# Antibody changes at a thioredoxin surface

The starting design is an antibody Fv, a pair of heavy-chain and light-chain variable domains, set against the small redox protein thioredoxin. All structures and outcomes here are computed predictions, not laboratory measurements.

Target sequence: MSEQIKHISDASFEQDVVKSDKPVLLDFWAEWCGPCKMIAPILDEVAKDYGDKLQIAKINVDENQATPAKFGVRGIPTLILFKNGAVAAQKVGALSKSQLTAFLDSHL

Starting design: VH: EVQLQQSGAELVRPGASVKLSCTASGFTITDYSMHWVKQRPEQGLEWIGRIFAKSGATEYDPSFQGKATITADTSSNTAYLELSSLTSEDTAVYYCTRYDASELRALDYWGQGTSVTVSS VL: DIQMTQSPASLSASVGETVTITCRASGNIHNRLAWYQQKQGKSPQLLVYNANNLADGVPSRFSGSGSGTQYSLKINSLQPEDFGSYYCQHNLFFVPWTFGGGTKLEVK

Here is the predicted structure of the unmutated complex.
């Protein structure tokens, strides 16, 4: 369960992210985004590594435009870490696994 | 059954402000983004910006920053466009329209347009 | 920002002819393109979305095509009701949306 990446929508954002009982790392992505595809396997690895400490979620920005607009997302990939329903940290652009791990460890 | 009813024509003086309204029926504006488009006489269409009425988030074309303000009132199902410091360049028809990102990914219904004439 | 260059700016044609209007984007818009028709004195109406999908109620004599930066609207066997103005528009997330300059289609 915690190892699985959750695909969310504008409609499910409140329940899946804001009301989550654990931190959520939300990946903003699109099918045409090459760098988004580069970090996808890294997100899979991190989901396994962090287990129950973190939920990783994805939102497709072509299909869901309200959430990206709300958080001022102007490029993809963008990763936003939510803790207790609030933005804790954010990173724009593709990351290596070690960069992502350092980012998460700094803010979890 | 979807309709966007816009407020009536405006004749205003330079330097004034005007606030246009667009009331939706047949859908709830919180389920869409609401957009405004300008068309000067015998000219093409210019995208002004949009609002996501649920969150209040807005986005504008850079040429309309400081000129246009888009707001919404979810209780009246109405979007608004305010234009400030009017000049003759603001003389145009202003359309409101909606966008559904989930299916069509296009501006599928348009209001009838509101004519704004700025004259001294 | 992405500019849309639409051509031709005007076109004269007879009922029954086939015409093609083109639209070039200054950067890849990943098929995030729509076509609109505006008849004299009326509001614009959606014709095509996602580059090649016809909106409900649009006659099959209209077709959209293209990818990347190059897109076209084709109207087979023009009918009297097809005369008016045509606009392309990109709706790519992250950048301001822009319309092409328009094509005025007039009866010869």
């Amino acid at each position: 369960m915690s190892e699985q990446i959750k695909h969310i929508s504008d409609a499910s954002f409140e329940q899946d992210v804001v009301k989550s009982d654990k931190p959520v790392l939300l990946d903003f992505w699109a099918e045409w985004c090459g760098p988004c595809k580069m970090i996808a396997p890294i997100l899979d690895e991190v989901a396994k590594d962090y287990g129950d400490k973190l939920q990783i979620a994805k939102i497709n920005v072509d299909e869901n435009q309200a959430t990206p607009a709300k958080f001022g997302v102007r490029g993809i990939p963008t990763l936003i870490l939510f803790k207790n329903g609030a933005v804790a940290a954010q990173k724009v652009g593709a990351l290596s696994k070690s960069q992502l791990t350092a980012f998460l460890d700094s803010h979890l | 059954e979807v309709q966007l009813q816009q407020s009536g024509a405006e004749l205003v003086r330079p330097g004034a402000s005007v606030k246009l309204s667009c009331t939706a029926s047949g859908f709830t504006i919180t389920d869409y983004s609401m957009h405004w488009v300008k068309q000067r006489p015998e000219q093409g269409l210019e995208w002004i910006g949009r609002i996501f009425a649920k969150s209040g988030a807005t986005e504008y074309d850079p040429s309309f920053q400081g000129k246009a303000t888009i707001t919404a009132d979810t209780s009246s199902n109405t979007a608004y466009l305010e234009l400030s410091s009017l000049t003759s360049e603001d003389t145009a028809v202003y359309y409101c329209t909606r966008y559904d990102a989930s299916e069509l990914r296009a501006l599928d219904y348009w209001g009838q347009g509101t004519s704004v004439t700025v004259s001294s | 920002d992405i500019q849309m260059t639409q051509s031709p700016a005007s076109l004269s044609a007879s009922v029954g002819e086939t015409v093609t209007i083109t639209c070039r984007a200054s950067g890849n818009i990943h098929n995030r393109l729509a076509w609109y028709q505006q008849k004299q004195g009326k509001s614009p109406q959606l014709l095509v979305y996602n580059a090649n999908n016809l909106a409900d109620g649009v006659p099959s004599r209209f077709s959209g095509s293209g990818s990347g930066t190059q897109y076209s609207l084709k109207i087979n066997s023009l009918q009297p009701e097809d005369f008016g103005s045509y606009y392309c528009q990109h709706n790519l997330f992250f950048v301001p949306w822009t319309f092409g300059g328009g094509t005025k289609l007039e009866v010869k």

Numbering runs sequentially along each chain. Light-chain His30, Leu92 and Phe94 rest on the target's Trp32, and Phe94 also covers target Val61 and the loop from Val73 to Ile76. Light-chain Phe93 lies against target Val61, Gln65 and Pro68. Heavy-chain Phe52 sits on the target helix at Gln65, Ala66 and Ala69, and heavy-chain Arg50 hydrogen-bonds to that glutamine. Salt bridges join light-chain Arg32 to target Asp62 and heavy-chain Arg105 to target Glu63.

Each design is built on and compared with the best so far, called the working design.

## Design 1

Q: What do heavy-chain R50S and light-chain F94D do to binding?

A: They are predicted to weaken it greatly, and no reliable pose emerges. Serine is probably too short for Arg50's hydrogen bond to target Gln65, while aspartate puts a charge where Phe94 covered greasy target residues such as Trp32 and Ile76. Either could be responsible, and neither is kept.

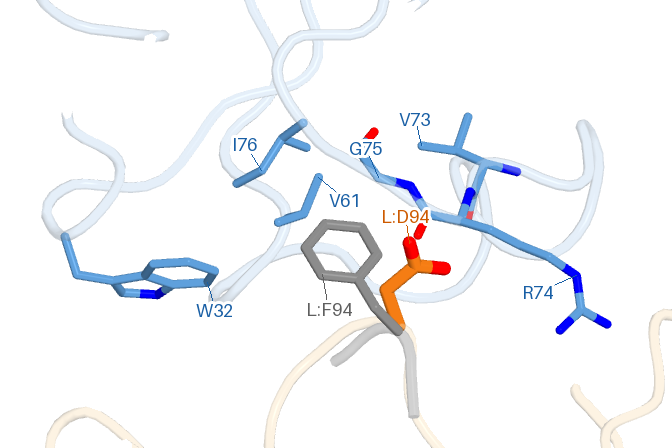
Light-chain F94D on the earlier pose near target Trp32 and Ile76, with the old side chain gray, the new one orange and target residues blue. Each close-up shows one of several predicted models, with close polar atoms joined by dashes; the description keeps to bonds found in a majority of the models.

## Design 2

Q: Is the heavy-chain S55Y variant predicted to improve on the working design?

A: Yes, and it becomes the working design. Ser55 touched only target Lys70, whereas tyrosine also reaches Ala66. Neighboring heavy-chain Lys54 gains a hydrogen bond to the backbone of target Asp10. The larger ring seems to fill room that serine left empty.

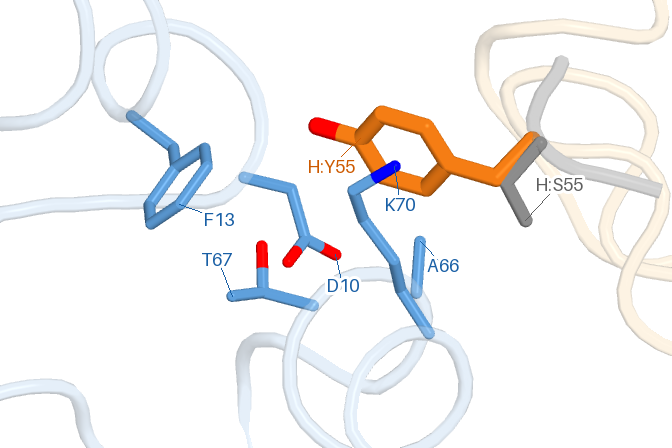
Heavy-chain S55Y with target Asp10, Ala66 and Lys70.

## Design 3

Q: Do heavy-chain Y32N and light-chain H30Y and F94L make the antibody stick better?

A: No, predicted binding is worse, so they are dropped. Heavy-chain position 32 makes no lasting contact either way, and light-chain Tyr30 meets target Trp32 as histidine did. Leu94 keeps target Trp32, Arg74 and Ile76 but loses Val61, Val73 and Gly75. That thinner coverage is a plausible cause, though it is not tested alone.

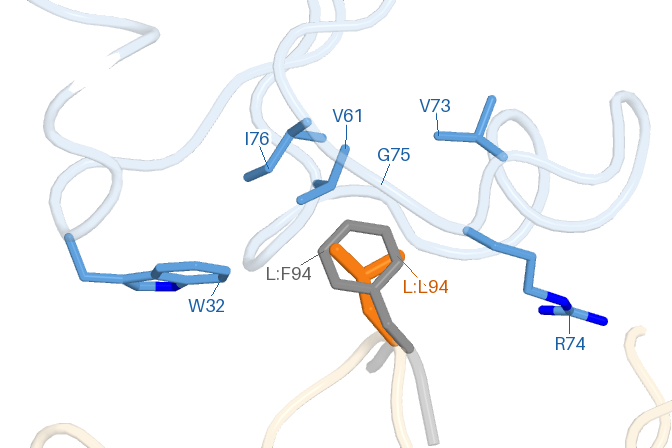
Light-chain F94L with target Trp32, Val61 and Val73 through Ile76.

## Design 4

Q: How would you describe the impact of heavy-chain Y55R with light-chain F94D?

A: Strongly negative in the model, with no dependable pose, and the pair is discarded. Arginine replaces the ring lying on target Ala66 and Lys70, bringing a positive charge near that lysine. Asp94 again faces a largely nonpolar patch, where burying a charge is likely costly.

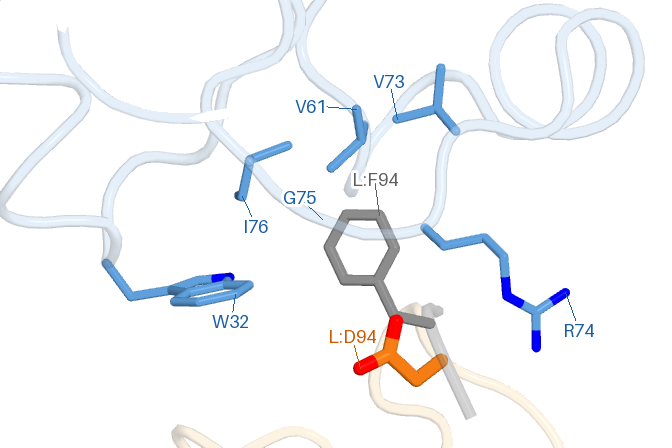
Light-chain F94D on the earlier pose, beside target Trp32, Val61 and Ile76.

## Design 5

Q: What do heavy-chain R105L and light-chain F94Y do to binding?

A: Nothing notable; predicted binding holds steady, and the working design stays. Leu105 gives up the salt bridge to target Glu63 and only grazes Asp62, while Tyr94 keeps just Arg74 of its former partners. The antibody shifts, bringing heavy-chain Tyr55 to target Asp10 and heavy-chain Glu59 to target Ala69. Gains and losses may cancel.

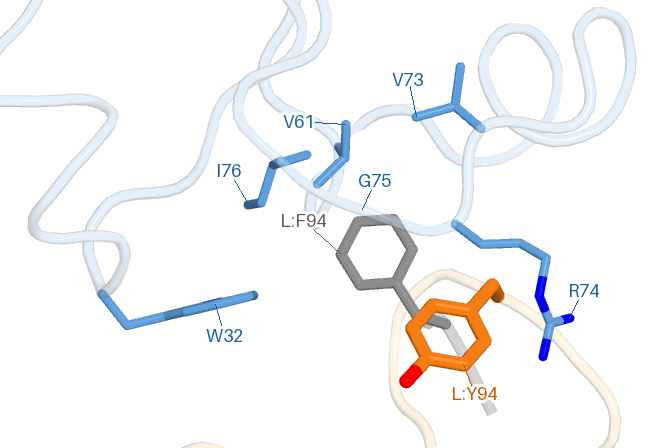
Light-chain F94Y with target Trp32, Val61 and Arg74.

## Design 6

Q: Is the variant with light-chain R32I and W97Y predicted to be an improvement?

A: No, it is a long step backward with no trustworthy pose, and it is set aside. Isoleucine cannot replace Arg32's salt bridge to target Asp62. Trp97 only brushed target Gln65, so the missing charge is the more obvious suspect, although tryptophan may also support the antibody's own loops.

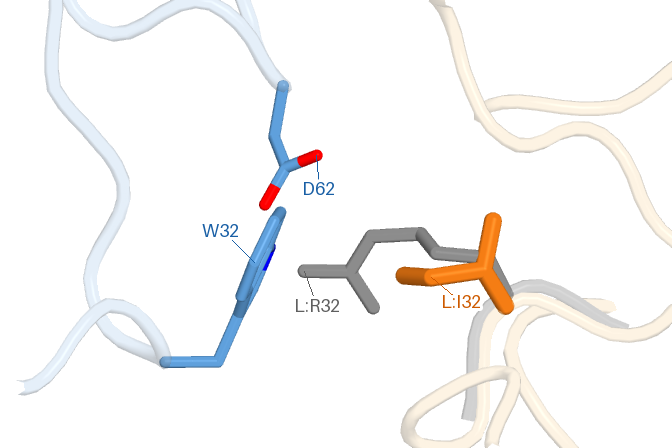
Light-chain R32I on the earlier pose, near target Trp32 and Asp62.

## Design 7

Q: Do light-chain L92M and F94Y make the antibody stick better?

A: Yes, predicted binding improves, and both are carried forward. Met92 stays on target Trp32. Tyr94 withdraws to target Arg74, and light-chain Phe93 now covers the patch Phe94 held. Light-chain Asp1 gains a salt bridge to that arginine. Heavy-chain Tyr55 leaves target Lys70 and takes over Lys54's hydrogen bond to the Asp10 backbone. The gain may come from this rearrangement, but neither change can be credited alone.

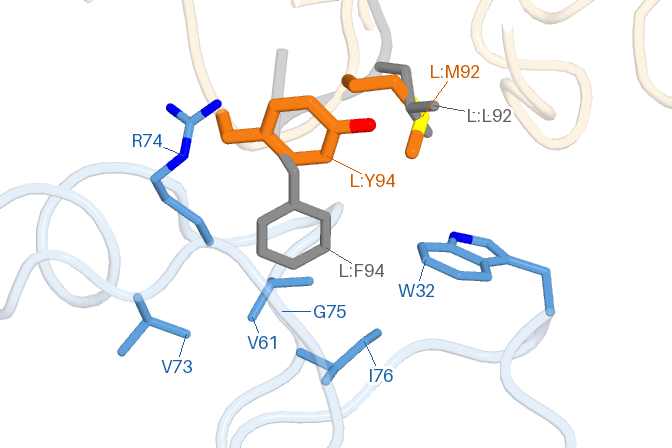
Light-chain F94Y and L92M with target Trp32, Arg74 and Ile76.

## Design 8

Q: How would you describe the impact of heavy-chain Y55T with light-chain M92P and Y94F?

A: Strongly negative, by prediction; the pose becomes uncertain and none is kept. Threonine probably cannot reach target Asp10 and Ala66 as Tyr55 did. Proline removes methionine's side chain from target Trp32 and may distort the loop. Phe94, replacing the tyrosine at target Arg74, was tolerated earlier and seems a less likely cause.

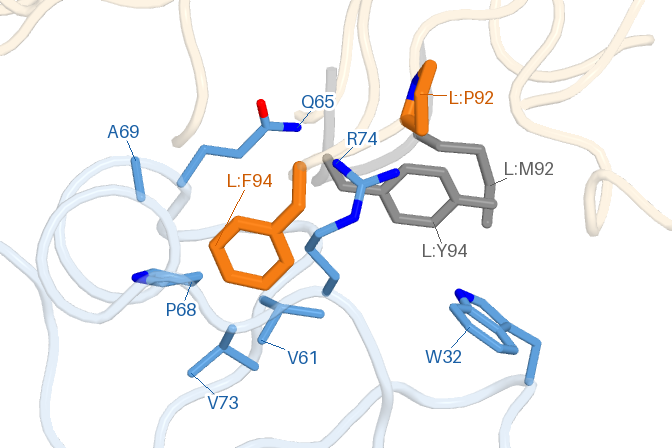
Light-chain Y94F and M92P on the earlier pose, with target Trp32 and Arg74.

## Design 9

Q: What do heavy-chain F52L and K54Y and light-chain R32L do to binding?

A: They sharply weaken modelled binding, leave no credible pose and are dropped. Leucine takes the flat ring off target Gln65 and Ala66, and Tyr54 adds bulk where lysine skimmed target Ala11. Light-chain Leu32 cannot pair with target Asp62, echoing design 6, though the three effects cannot be separated.

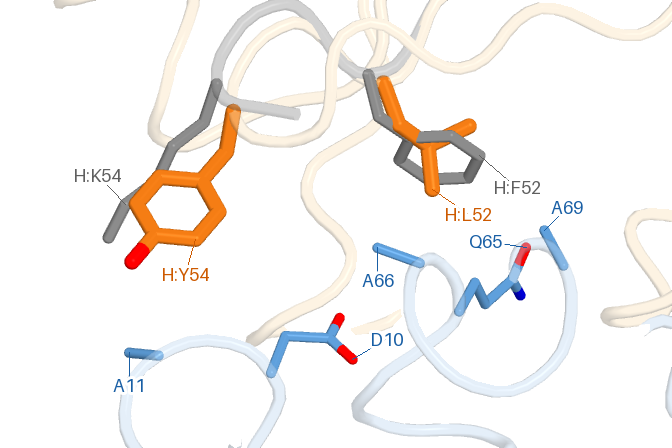
Heavy-chain F52L and K54Y on the earlier pose, with target Ala11, Gln65 and Ala66.

## Design 10

Q: Are heavy-chain S102M and R105Y with light-chain F93L predicted to be an improvement?

A: No, they are far worse, with no convincing pose, and the working design stands. Ser102 was only marginally near target Glu63, but Arg105 formed salt bridges with both Asp62 and Glu63, which tyrosine cannot do. Leu93 also shrinks the side chain that spanned target Trp32, Val61 and the Val73 to Ile76 loop.

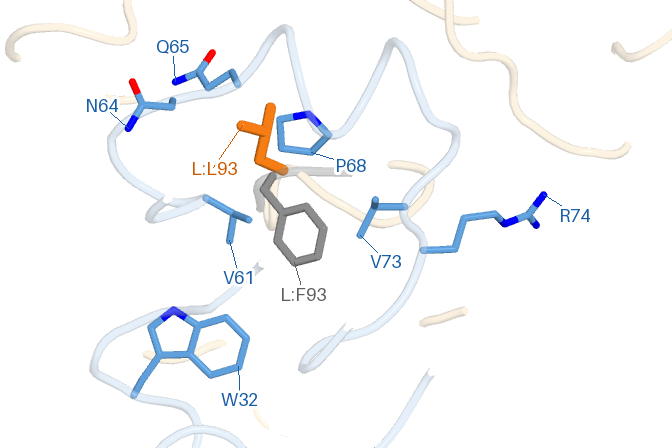
Light-chain F93L with target Trp32, Val61, Gln65 and Val73.

## Design 11

Q: Do light-chain F93L and Y94F make the antibody stick better?

A: No, predicted binding is worse, and neither is retained. Leu93 retreats to target Val61, Asp62 and Gln65, while Phe94 moves back over the Val73 to Ile76 loop. Neither touches target Trp32, and light-chain Asp1 loses its salt bridge to target Arg74. The restored ring seems to compensate only partly.

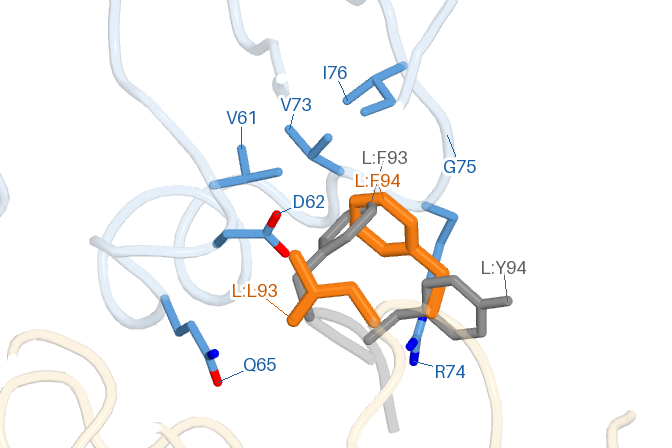
Light-chain F93L and Y94F with target Val61, Gln65 and Val73 through Ile76.

## Design 12

Q: How would you describe the impact of heavy-chain L104A with light-chain R32K and V95G?

A: Positive, according to the model, and all three enter the working design. Lys32 preserves the salt bridge to target Asp62, and Gly95 keeps the backbone hydrogen bond to target Arg74. Heavy-chain position 104 has no stable contact before or after. Light-chain Phe93 gains target Pro68 while heavy-chain Glu59 loses Ala69. These small differences do not clearly explain the improvement.

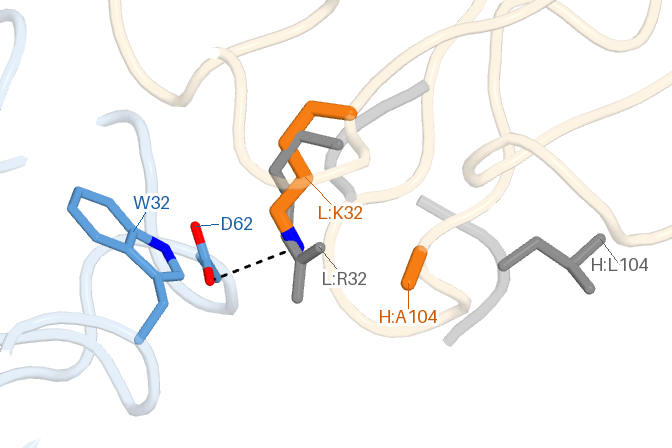
Light-chain R32K and heavy-chain L104A with target Trp32 and Asp62.

## Design 13

Q: What do heavy-chain A101N and light-chain F93Y and Y94L do to binding?

A: They are expected to weaken it and are not kept. The pose shifts, and Asn101 trades alanine's contacts with target Glu63 and Gln65 for Ala66. Tyr93 hydrogen-bonds to the backbone of target Pro68, Ala69 and Val73 but leaves Trp32, Arg74 and Ile76. Leu94 picks up target Trp32, yet light-chain Asp1 loses its salt bridge. The new hydrogen bonds apparently do not repay what is lost.

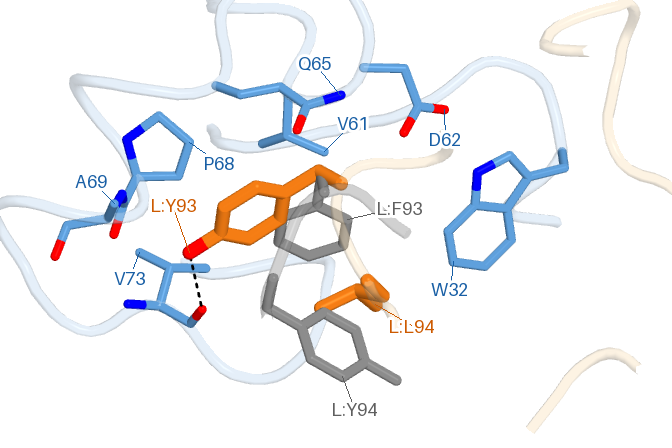
Light-chain F93Y and Y94L with target Trp32, Pro68, Ala69 and Val73.

## Design 14

Q: Are heavy-chain R50N and F52V with light-chain K32R predicted to be an improvement?

A: No, they are a large step backward and are discarded. In a shifted pose, Asn50 loses the hydrogen bond to target Gln65, Val52 no longer reaches Ala69, and light-chain Arg32 hardly meets Asp62. Arginine made that salt bridge in earlier designs, so the shortened heavy-chain residues are the likelier cause.

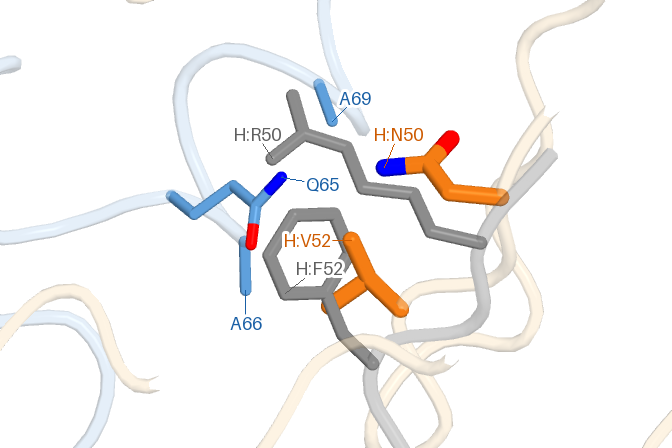
Heavy-chain F52V and R50N with target Gln65, Ala66 and Ala69.

## Design 15

Q: Do light-chain F93L and W97I make the antibody stick better?

A: No, predicted binding is much worse, and the working design stays. Leu93 touches only target Asp62 and Gln65, abandoning the nonpolar patch, and Ile97 loses tryptophan's faint contact with Gln65. Hydrogen bonds from heavy-chain Arg50 and Tyr55 and light-chain Gly95 also vanish, suggesting that the disturbance spreads across both chains.

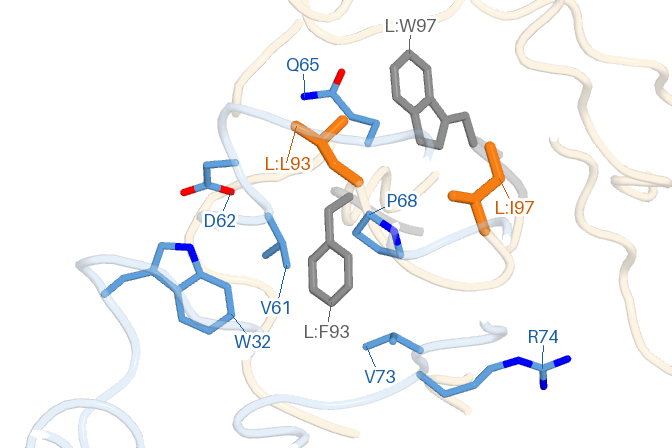
Light-chain F93L and W97I with target Trp32, Asp62 and Gln65.

## Design 16

Q: How would you describe the impact of light-chain F93L alone?

A: Strongly negative in the prediction, so Phe93 stays. Leucine keeps target Val61 and Pro68 but loses Trp32, Gln65, Val73, Arg74 and Ile76. The antibody shifts, separating heavy-chain Tyr55 from target Asp10 and Ala11, and light-chain Asp1 from target Arg74. This isolated change suggests that being greasy is not enough here, and that the broad ring helps seat the whole antibody.

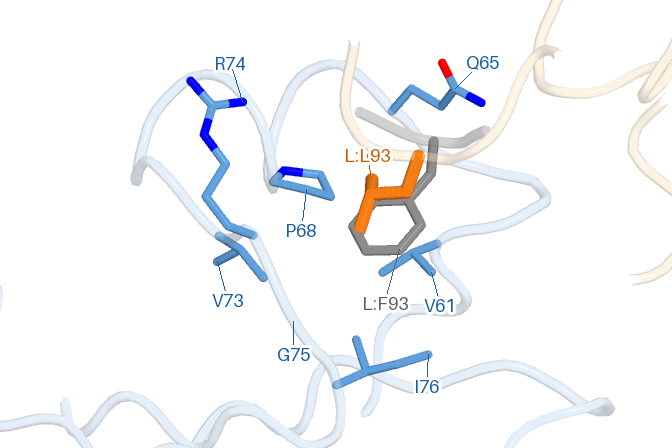
Light-chain F93L with target Val61, Pro68 and Val73 through Ile76.

## What the target wants

The best overall is design 12, with a confidently modelled interface and far better predicted binding than the start. It carries heavy-chain S55Y and L104A and light-chain R32K, L92M, F94Y and V95G.

Final design: VH: EVQLQQSGAELVRPGASVKLSCTASGFTITDYSMHWVKQRPEQGLEWIGRIFAKYGATEYDPSFQGKATITADTSSNTAYLELSSLTSEDTAVYYCTRYDASEARALDYWGQGTSVTVSS VL: DIQMTQSPASLSASVGETVTITCRASGNIHNKLAWYQQKQGKSPQLLVYNANNLADGVPSRFSGSGSGTQYSLKINSLQPEDFGSYYCQHNMFYGPWTFGGGTKLEVK

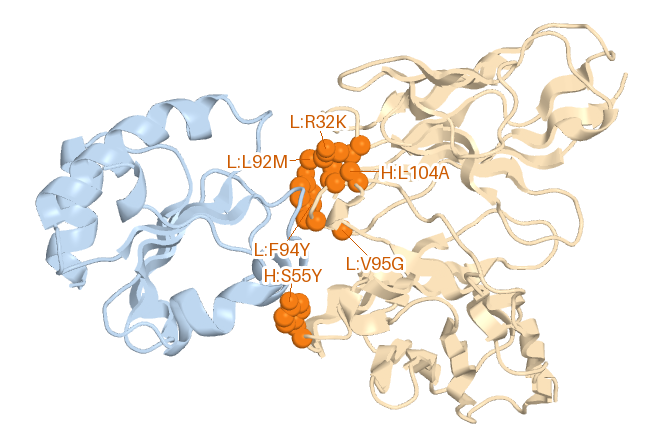
The final complex, with the target pale blue, the antibody pale orange and side chains that differ from the start as orange spheres.

The predictions favor a phenylalanine over the target's Trp32, Val61 and Val73 to Ile76 loop, supplied here by light-chain Phe93. They also favor tyrosine over serine at heavy-chain 55, where it ends up against target Asp10, Ala11 and Ala66. These two preferences rest on single changes.

Evidence from combined changes favors lysine or arginine at light-chain 32 to meet target Asp62, and keeping heavy-chain Arg50 and Phe52 on the Gln65 helix. Light-chain Met92 suits target Trp32, while light-chain Tyr94, Asp1 and the Gly95 backbone together hold target Arg74.

The predictions argue against leucine at light-chain 93 and, less directly, against aspartate at light-chain 94, proline at light-chain 92, a nonpolar residue at light-chain 32 and shorter side chains at heavy-chain 50 and 52.